The target, an HPt domain-containing protein from Eubacteriales, posed a problem of mixed chemistry. Its largely helical site set methionines and phenylalanines among lysine, arginine and asparagine side chains, so a binder had to cover oily surface without leaving polar groups buried and unpaired. The binder was an antibody Fv, mutated in successive rounds by a script. All structures were computed, and each change in binding reflects how a prediction model rated that variant's interface, with nothing measured.

Target sequence: MDDFERIFEAYGADYQVTLGRFMGNRKMYMKFLGMLFQDENLSKLGDALEQGDMTSAFEAAHTLKGVTGNMGLTPLYDAVCTIVEPLRTGEDREDYTKMYEDVCRQFKRAEKLRADLAEISE

Starting design: VH: QVQLVQSGAEVKKPGSSVKVSCKASGYTFTSYGISWVRQAPGQGLEYLGIIYPKLDMANYNEKFKGRVTITADKSTSTAYMELSSLRSEDTAVYYCARGEFSLSGPLRDLDVWGQGTMVTVSS VL: DVVMTQSPLSLPVTLGQPASISCRSSQSLSDSVLNNLLYWFQQRPGQSPRRLIYEASNRDSGVPDRFSGSGSGTDFTLKISRVEAEDVGVYYCMQGFQGPPTFGQGTKLEIK

Computed backbone of the complex, before any changes:
């Protein structure tokens, strides 16, 4: 097990399943991963929640769920799933802010994963 | 409407190369990959590889690595597949299909197909 | 590569009767994140394949509701509740869980 796989698994993600989707192409995986952190859906989600716009919030959260799931970022994916489900039905909840803060925390962890993987990748 | 239109049929000699085009319309070309799949006469379907135009990166089925090259031209919304060192067993209909990965939403695996391009390899 | 096995390979059916096609994968097509990345395609005579079902059970837009997909893990089924003349063709399952995507051998549906 090399450093890439070790770092990826230590984050809490499944290396074999995730990289299997990309036919083992780490270079391609890293390019897609970099694009996630240039995407505006996290800030769109936050803005929509602040404005009480549940439709826009669901659309942003649902997009994040798809991308984070495809990238195999399990801790981040799980946090996104937690907020997606009540947003899907427009459920009135007092804890959306806390759920969003959890998503942001997991997003920062995933950013660190990308940086650590980029450092060891050529 | 989403549409993939492929170049016309080709007849090739063994040892030569063929390049098939696939022009996309009706969607944002860079938001999806373009996969290539072939079907020998009377046979099933076999996956060759994919190009992600936004990344200008391709990924290949190991079986065809070294003989297949997949590219895209973003300015014309066109993908290309080139197969080299042709053999008679490469005689097949070659399809392009909209790929398995999109950053804009859930995976869409081969949801739209081109009409196919017959490539015949004979001496 | 994940091996996809279809049964039957030939399926003669009386017009108006149900049809059922089995697809089995050599490994699970699900994990804790992704569910049942199994797809069904129809190829009518002389035509390109057309996707019918995505992610095991979701019908594509414009696909008649007589088509349904089911199953999970390694065992999947495509059902046609009442076969019509236009349903003649070859049906393929495909997995999208592990690269490269792989197809079943195909099931040729014919009217008796």
């Amino acid at each position: 097990m090399d450093d890439f796989e070790r770092i990826f698994e230590a984050y809490g993600a499944d290396y074999q399943v995730t990289l299997g989707r990309f036919m083992g192409n780490r270079k391609m995986y890293m390019k897609f991963l970099g694009m996630l952190f240039q995407d505006e859906n996290l800030s769109k989600l936050g803005d929509a929640l602040e404005q009480g716009d549940m439709t826009s919030a669901f659309e942003a959260a649902h997009t994040l769920k798809g991308v984070t799931g495809n990238m195999g970022l399990t801790p981040l994916y799980d946090a996104v799933c937690t907020i997606v489900e009540p947003l899907r039905t427009g459920e009135d909840r007092e804890d959306y802010t806390k759920m969003y803060e959890d998503v942001c925390r997991q997003f920062k962890r995933a950013e660190k994963l990308r940086a650590d993987l980029a450092e060891i990748s050529e | 409407q989403v549409q993939l239109v492929q170049s016309g049929a080709e007849v090739k000699k063994p040892g030569s190369s063929v390049k098939v085009s696939c022009k996309a319309s009706g969607y944002t070309f860079t938001s999806y990959g373009i996969s290539w799949v072939r079907q020998a006469p009377g046979q099933g379907l076999e996956y060759l590889g994919i190009i992600y135009p936004k990344l200008d990166m391709a990924n290949y089925n190991e079986k065809f690595k070294g003989r297949v090259t997949i590219t895209a031209d973003k300015s014309t919304s066109t993908a290309y597949m080139e197969l080299s060192s042709l053999r008679s067993e490469d005689t097949a209909v070659y399809y392009c299909a909209r790929g398995e990965f999109s950053l804009s939403g859930p995976l869409r695996d081969l949801d739209v197909w081109g009409q196919g391009t017959m490539v015949t390899v004979s001496s | 590569d994940v091996v996809m096995t279809q049964s039957p390979l030939s399926l003669p059916v009386t017009l108006g009767q149900p049809a059922s096609i089995s697809c089995r994968s050599s490994q699970s097509l699900s994990d804790s994140v992704l569910n049942n990345l199994l797809y069904w395609f129809q190829q009518r005579p002389g035509q390109s394949p057309r996707r019918l079902i995505y992610e095991a059970s979701n019908r594509d837009s414009g696909v008649p509701d007589r088509f349904s997909g089911s199953g999970s893990g390694t065992d999947f089924t495509l059902k046609i509740s009442r076969v019509e003349a236009e349903d003649v063709g070859v049906y393929y399952c495909m997995q999208g869980f592990q690269g490269p995507p792989t197809f079943g051998q195909g099931t040729k549906l014919e009217i008796k």

Binder residues carry a VH or VL label, and unlabelled residues belong to the target. Numbering runs sequentially along each chain and follows no antibody scheme.

## Round 1: VL S32G/Q98M

In the starting design, VL S32 in CDR-L1 grazed Y77, and VL Q98 in CDR-L3 rested against G20. VL S32G/Q98M improved predicted binding, and both mutations were carried forward.

The glycine stayed marginal, while the methionine kept G20 and reached V17, a plausible match for its flexible, nonpolar side chain. CDR-H3 also gained contacts with T63, G66 and N70, although VH K54 left M35. Neither mutation could be credited alone.

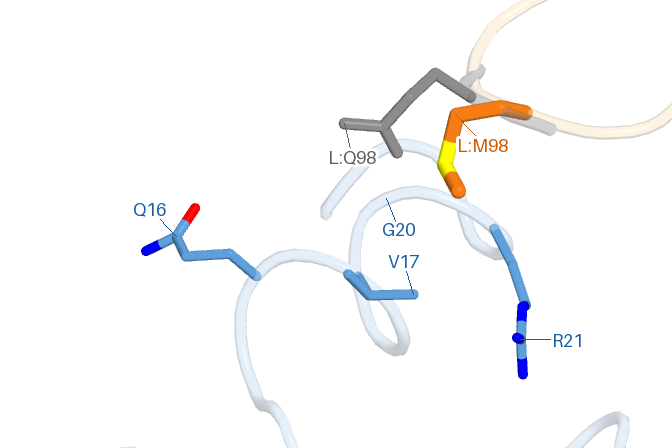
VL Q98M with Q16, V17, G20 and R21, showing the old side chain in gray, the new one in orange and target residues in blue. Only one of the repeated predictions is pictured each time, with dashes for its possible hydrogen bonds; the discussion ignores those that don't recur across predictions.

## Round 2: VH L103F/VL V33Y

VH L103 in CDR-H3 lay against F32, M35 and V67, with a backbone hydrogen bond to N70. VL V33 touched G69 and Y77. In the predictions, VH L103F/VL V33Y appeared to compromise binding severely.

The tyrosine kept the valine's partners, but the phenylalanine held only M35, and neighboring VH S104 lost T63 and G66. A rigid ring may have fitted this hydrophobic patch less well than leucine.

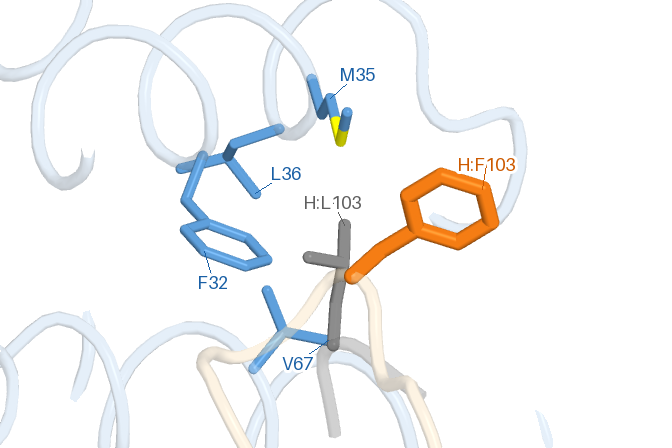
VH L103F with target F32, M35, L36 and V67.

## Round 3: VH S104F/VL F97Q

VH S104 sat against T63 and G66, and VL F97 only brushed R21. Placed in the best design so far, VH S104F/VL F97Q seemed highly unfavorable to modelled binding.

The new phenylalanine touched T63 and V67, and the glutamine remained peripheral. CDR-L1 gained contacts, but VH G105 lost its backbone hydrogen bond to N70 and VH L107 left F22. Extra bulk against the helix possibly displaced CDR-H3, though removing the VL ring could also have mattered.

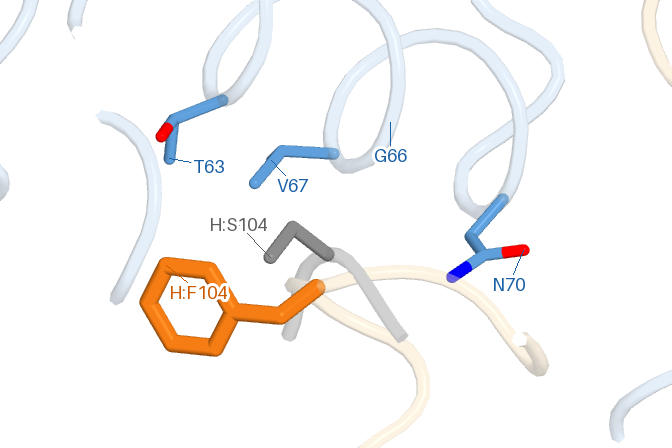
VH S104F with target T63, G66, V67 and N70.

## Round 4: VH A58I/S104N

VH A58 in CDR-H2 lay at the fringe of N25 and M28, while VH S104 met T63 and G66. VH A58I/S104N was flagged for a possible loss of predicted affinity.

The isoleucine made a backbone hydrogen bond to N25, and the asparagine added V67 to the serine's partners. VH M57 lost K31, but the contacts mostly grew and did not readily explain the result.

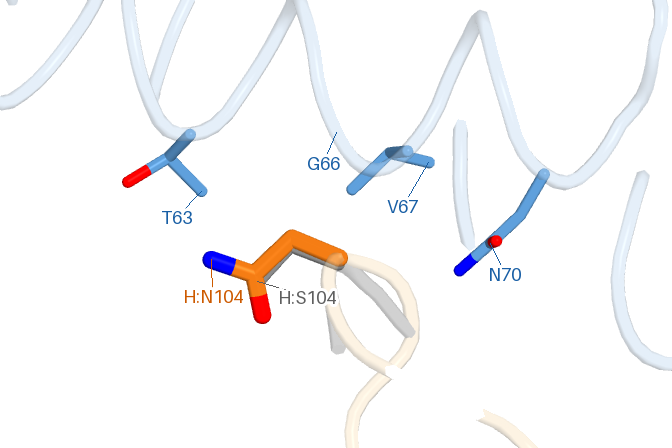
VH S104N with target T63, G66, V67 and N70.

## Round 5: VH L103V/VL V33W

VH L103 spanned F32, M35 and V67, and VL V33 lay on G69 and Y77. In the VH L103V/VL V33W variant, the computed interaction with the target was greatly weakened.

The tryptophan added R21, N70 and a backbone hydrogen bond to Y77. The new valine reached only V67, and VH S104 came away from T63 and G66. Valine was probably too short to bridge the patch, although the large tryptophan may have carried its own cost.

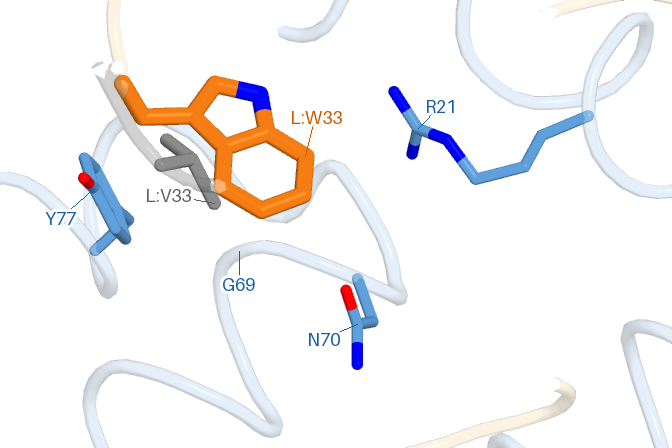
VL V33W with target R21, G69, N70 and Y77.

## Round 6: VH Y52F/VL D31I

VH Y52 in CDR-H2 leaned on M28 and F32, and VL D31 in CDR-L1 formed a salt bridge with R21. For VH Y52F/VL D31I, the verdict on predicted binding was unfavorable.

The phenylalanine kept both of the tyrosine's partners, while the isoleucine exchanged the salt bridge for contact with V17. The cost could have come from the missing hydroxyl or from a poor fit of isoleucine in CDR-L1, and this pairing could not separate them.

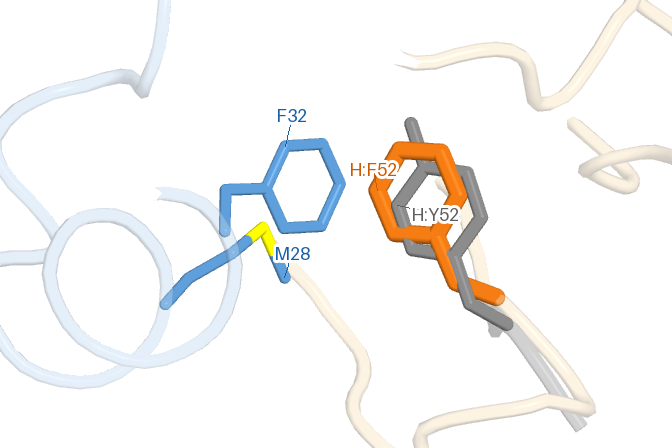
VH Y52F with target M28 and F32.

## Round 7: VH L103F/L107D

Both CDR-H3 leucines covered hydrophobic surface, VH L103 at F32, M35 and V67 and VH L107 at F22 and F32. VH L103F/L107D weakened predicted binding.

The phenylalanine retained M35 and V67 but lost F32 and the backbone bond to N70. The aspartate found no stable partner, as might be expected of a charged group facing aromatic rings. Withdrawing both positions from F32 was a likely cost.

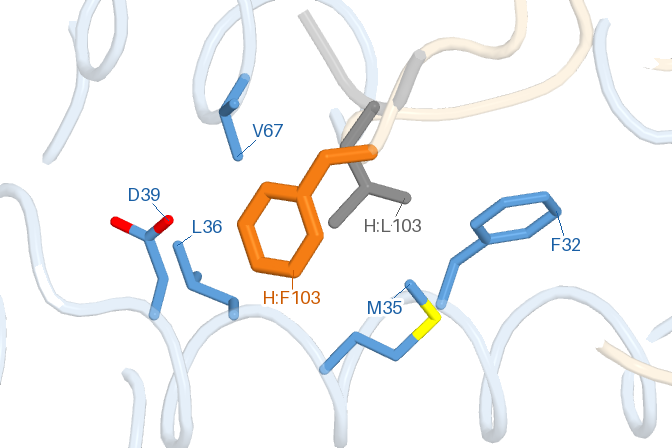
VH L103F with target F32, M35, L36, D39 and V67.

## Round 8: VH M57T/A58I

VH M57 stretched along K27, M28 and K31, and VH A58 skimmed N25 and M28. According to the model, VH M57T/A58I appeared to compromise binding.

The threonine kept M28 and hydrogen-bonded to K31 but lost K27, and the isoleucine again made a backbone bond to N25. Lysines have long nonpolar stems, and covering them may have been worth more than the new bonds. However, VH A58I was also present in round 4 and remained a suspect.

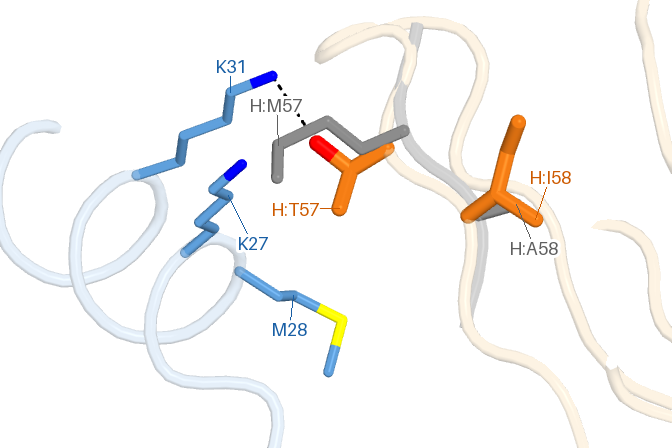
VH M57T/A58I with target K27, M28 and K31.

## Round 9: VH N59H/VL L34Q

VH N59 hydrogen-bonded to N25 and the backbone of F22 while touching M23 and M28. VL L34 made only glancing contact with R21 and N70. Added to the best design so far, VH N59H/VL L34Q seemed strongly unfavorable to computed binding.

The histidine kept M23 and N25 but lost M28 and the F22 bond. The glutamine settled against R21, and VH G105 lost its bond to N70. Asparagine's compact amide perhaps matched this target loop in a way the ring could not.

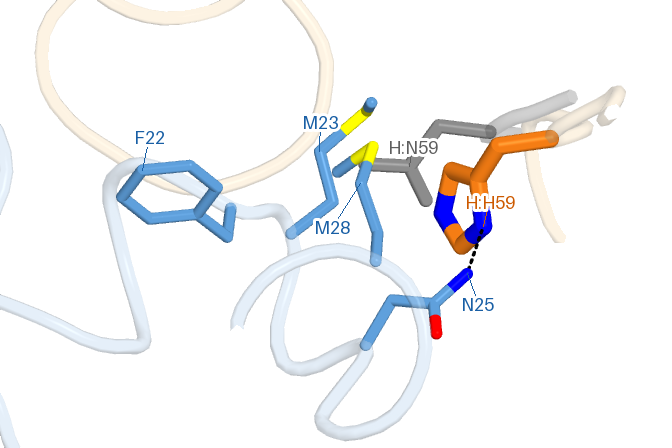
VH N59H with target F22, M23, N25 and M28.

## Round 10: VH L103E/R108Q

VH L103 occupied the patch formed by F32, M35 and V67, whereas VH R108 scarcely reached R21 and M23. The prediction flagged VH L103E/R108Q as a possible affinity loss.

The glutamine was as peripheral as the arginine. The glutamate only grazed F32 and M35, and VH S104 lost T63 and G66. The price of stripping water from a carboxylate on nonpolar surface was the likeliest explanation.

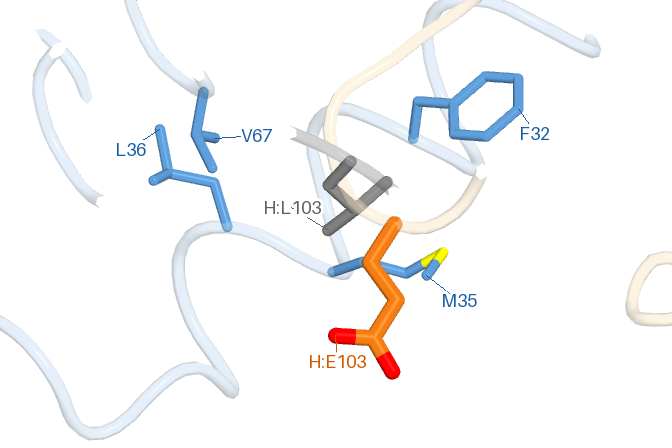
VH L103E with target F32, M35, L36 and V67.

## Round 11: VH R108Y

VH R108 in CDR-H3, still at the edge of R21 and M23, was changed alone. In the VH R108Y variant, the predicted interaction was strengthened, and the mutation joined VL S32G/Q98M in the best design so far.

The tyrosine lay against R21 and M23 and hydrogen-bonded to the R21 backbone. VH L107 also reached R21 and VH S104 reached V67, though VL M98 left V17. Tyrosine probably helped by pairing a flat surface with a polar tip, and perhaps by removing a positive charge near R21.

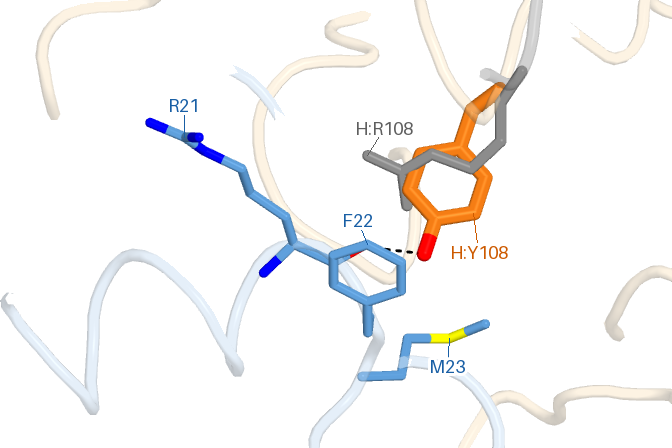
VH R108Y with target R21, F22 and M23.

## Round 12: VL G99D

VL G99 in CDR-L3 shared a backbone-to-backbone hydrogen bond with G20. For VL G99D, the modelled binding verdict was very unfavorable.

The aspartate touched M23, but the G20 bond disappeared. The disturbance spread to CDR-H2, where VH N59 lost its F22 bond and VH Y52 left F32. This single mutation suggested that the close approach of the two backbones left little room for a side chain.

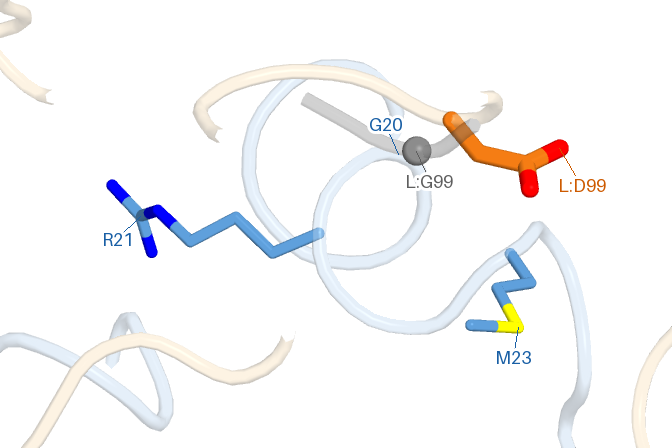
VL G99D with target G20, R21 and M23.

## Round 13: VH L103F/VL G99A

VH L103 engaged F32, M35, V67 and N70, and VL G99 was bonded to G20. VH L103F/VL G99A sharply weakened predicted binding.

The alanine preserved the G20 bond and added R21 and M23, while the phenylalanine again lost F32 and N70. Even a methyl group may have crowded CDR-L3, but VH L103F had accompanied earlier losses, so the alanine's share was uncertain.

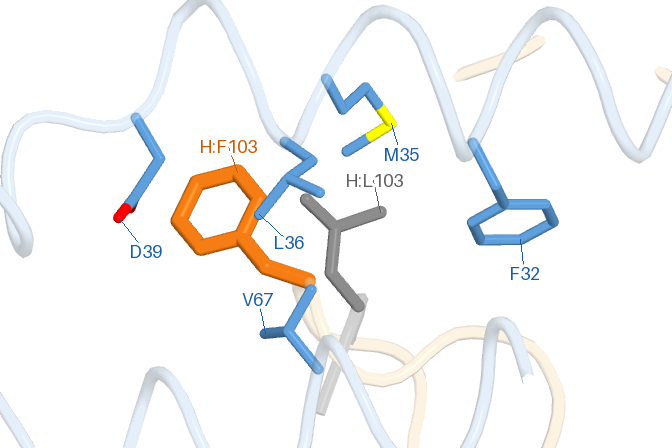
VH L103F with target F32, M35, L36, D39 and V67.

## Round 14: VH M57Y/VL F97D

VH M57 covered K27, M28 and K31, and VL F97 lightly touched R21. In the calculations, VH M57Y/VL F97D appeared to be neutral for binding, and it was not kept.

The tyrosine retained the methionine's partners and hydrogen-bonded to N25. Elsewhere, VH L55 left K31, VL D31 lost its salt bridge to R21 and VL G32 lost a backbone bond to Y77. Gains and losses may have cancelled, or neither mutation mattered much.

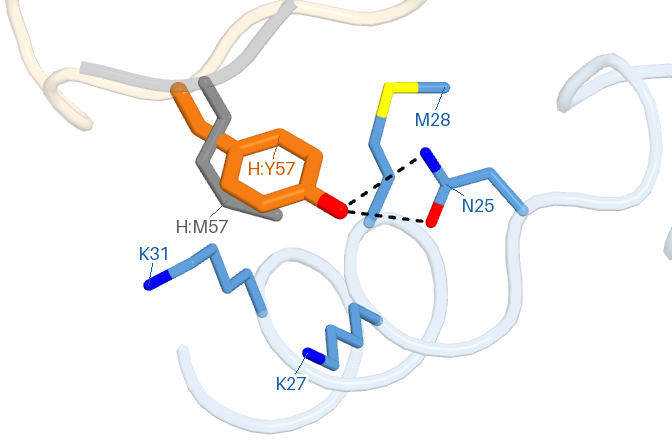
VH M57Y with target N25, K27, M28 and K31.

## Round 15: VH L103Y/L107V

VH L103 contacted F32, M35 and V67, and VH L107 now lay across R21, F22 and F32. In the best design so far, VH L103Y/L107V seemed unfavorable to predicted binding.

The tyrosine held only M35, and the valine made no lasting contact. VH Y52 also left F32, and VH F101 left M35. One replacement was plausibly too bulky and the other too short to cover the hydrophobic surface.

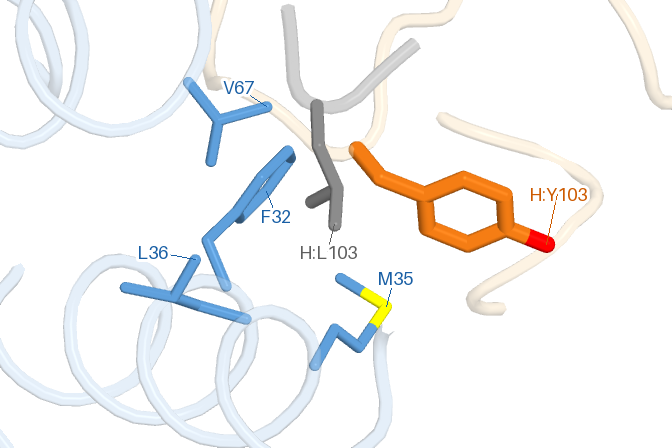
VH L103Y with target F32, M35, L36 and V67.

## Round 16: VH Y108S/VL G99N

VH Y108 covered R21 and M23 and bonded to the R21 backbone, next to the bond between VL G99 and G20. VH Y108S/VL G99N was flagged for a possible large loss of computed affinity.

The model could not place this antibody reliably, so no new contacts could be read. Removing the ring while adding a side chain at the glycine presumably disturbed two adjacent points of attachment.

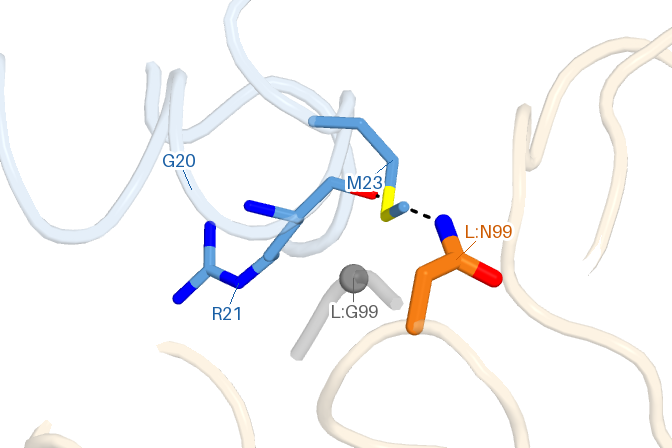
VL G99N with target G20, R21 and M23.

## Round 17: VL D31Y/L34A

Both CDR-L1 residues engaged R21, VL D31 through its salt bridge and VL L34 through packing. In the VL D31Y/L34A variant, the modelled interaction was strengthened, and both mutations were kept.

The tyrosine rested on V17, and the alanine had no persistent partner. VL F97 now lay against V17 and R21 and made a backbone hydrogen bond to R21, while VH S104 left V67. The pair may have made room for CDR-L3 to close in, though neither was tested alone. The salt bridge was evidently dispensable in this setting.

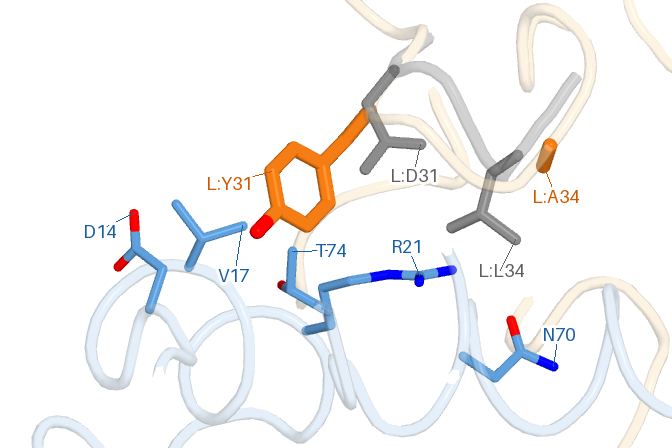
VL D31Y/L34A with target D14, V17, R21, N70 and T74.

## The resulting design

The best design overall combined VH R108Y with VL D31Y/S32G/L34A/Q98M. Its predicted binding was far better than that of the starting design, and its interface was modelled with confidence.

Final design: VH: QVQLVQSGAEVKKPGSSVKVSCKASGYTFTSYGISWVRQAPGQGLEYLGIIYPKLDMANYNEKFKGRVTITADKSTSTAYMELSSLRSEDTAVYYCARGEFSLSGPLYDLDVWGQGTMVTVSS VL: DVVMTQSPLSLPVTLGQPASISCRSSQSLSYGVANNLLYWFQQRPGQSPRRLIYEASNRDSGVPDRFSGSGSGTDFTLKISRVEAEDVGVYYCMQGFMGPPTFGQGTKLEIK

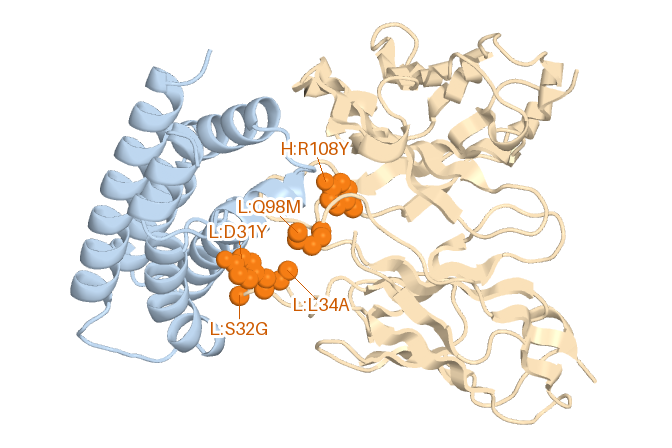
The whole final complex, with the target pale blue, the binder pale orange and side chains that differ from the start as orange spheres.

## What the target wanted

The predictions favored nonpolar cover over M28, F32, M35 and V67, supplied by VH Y52, VH L55, VH F101 and VH L103, with VH L107 on F22. Leucine looked best suited to VH 103 and VH 107, since every variant with a shorter, aromatic or acidic replacement fared worse, though each carried two mutations. VH 57 seemed to need enough length to cover K27 and K31, as methionine and tyrosine both had.

Along G20 to N25, the predictions favored hydrogen bonds to the target backbone, from glycine at VL 99, asparagine at VH 59 and tyrosine at VH 108, the only gain traced to a single mutation. Around V17, they favored aromatic or nonpolar residues at VL 31, VL 97 and VL 98, in combination with small ones at VL 32 and VL 34, although isoleucine at VL 31 had been part of a loss.

The clearest thing to avoid was a side chain at VL 99. Paired mutations also argued against enlarging VH S104, VH A58 or VL V33. Added contacts alone were a poor guide, because several variants gained them while loosening the existing fit of CDR-H2 or CDR-H3, and were predicted to bind less well.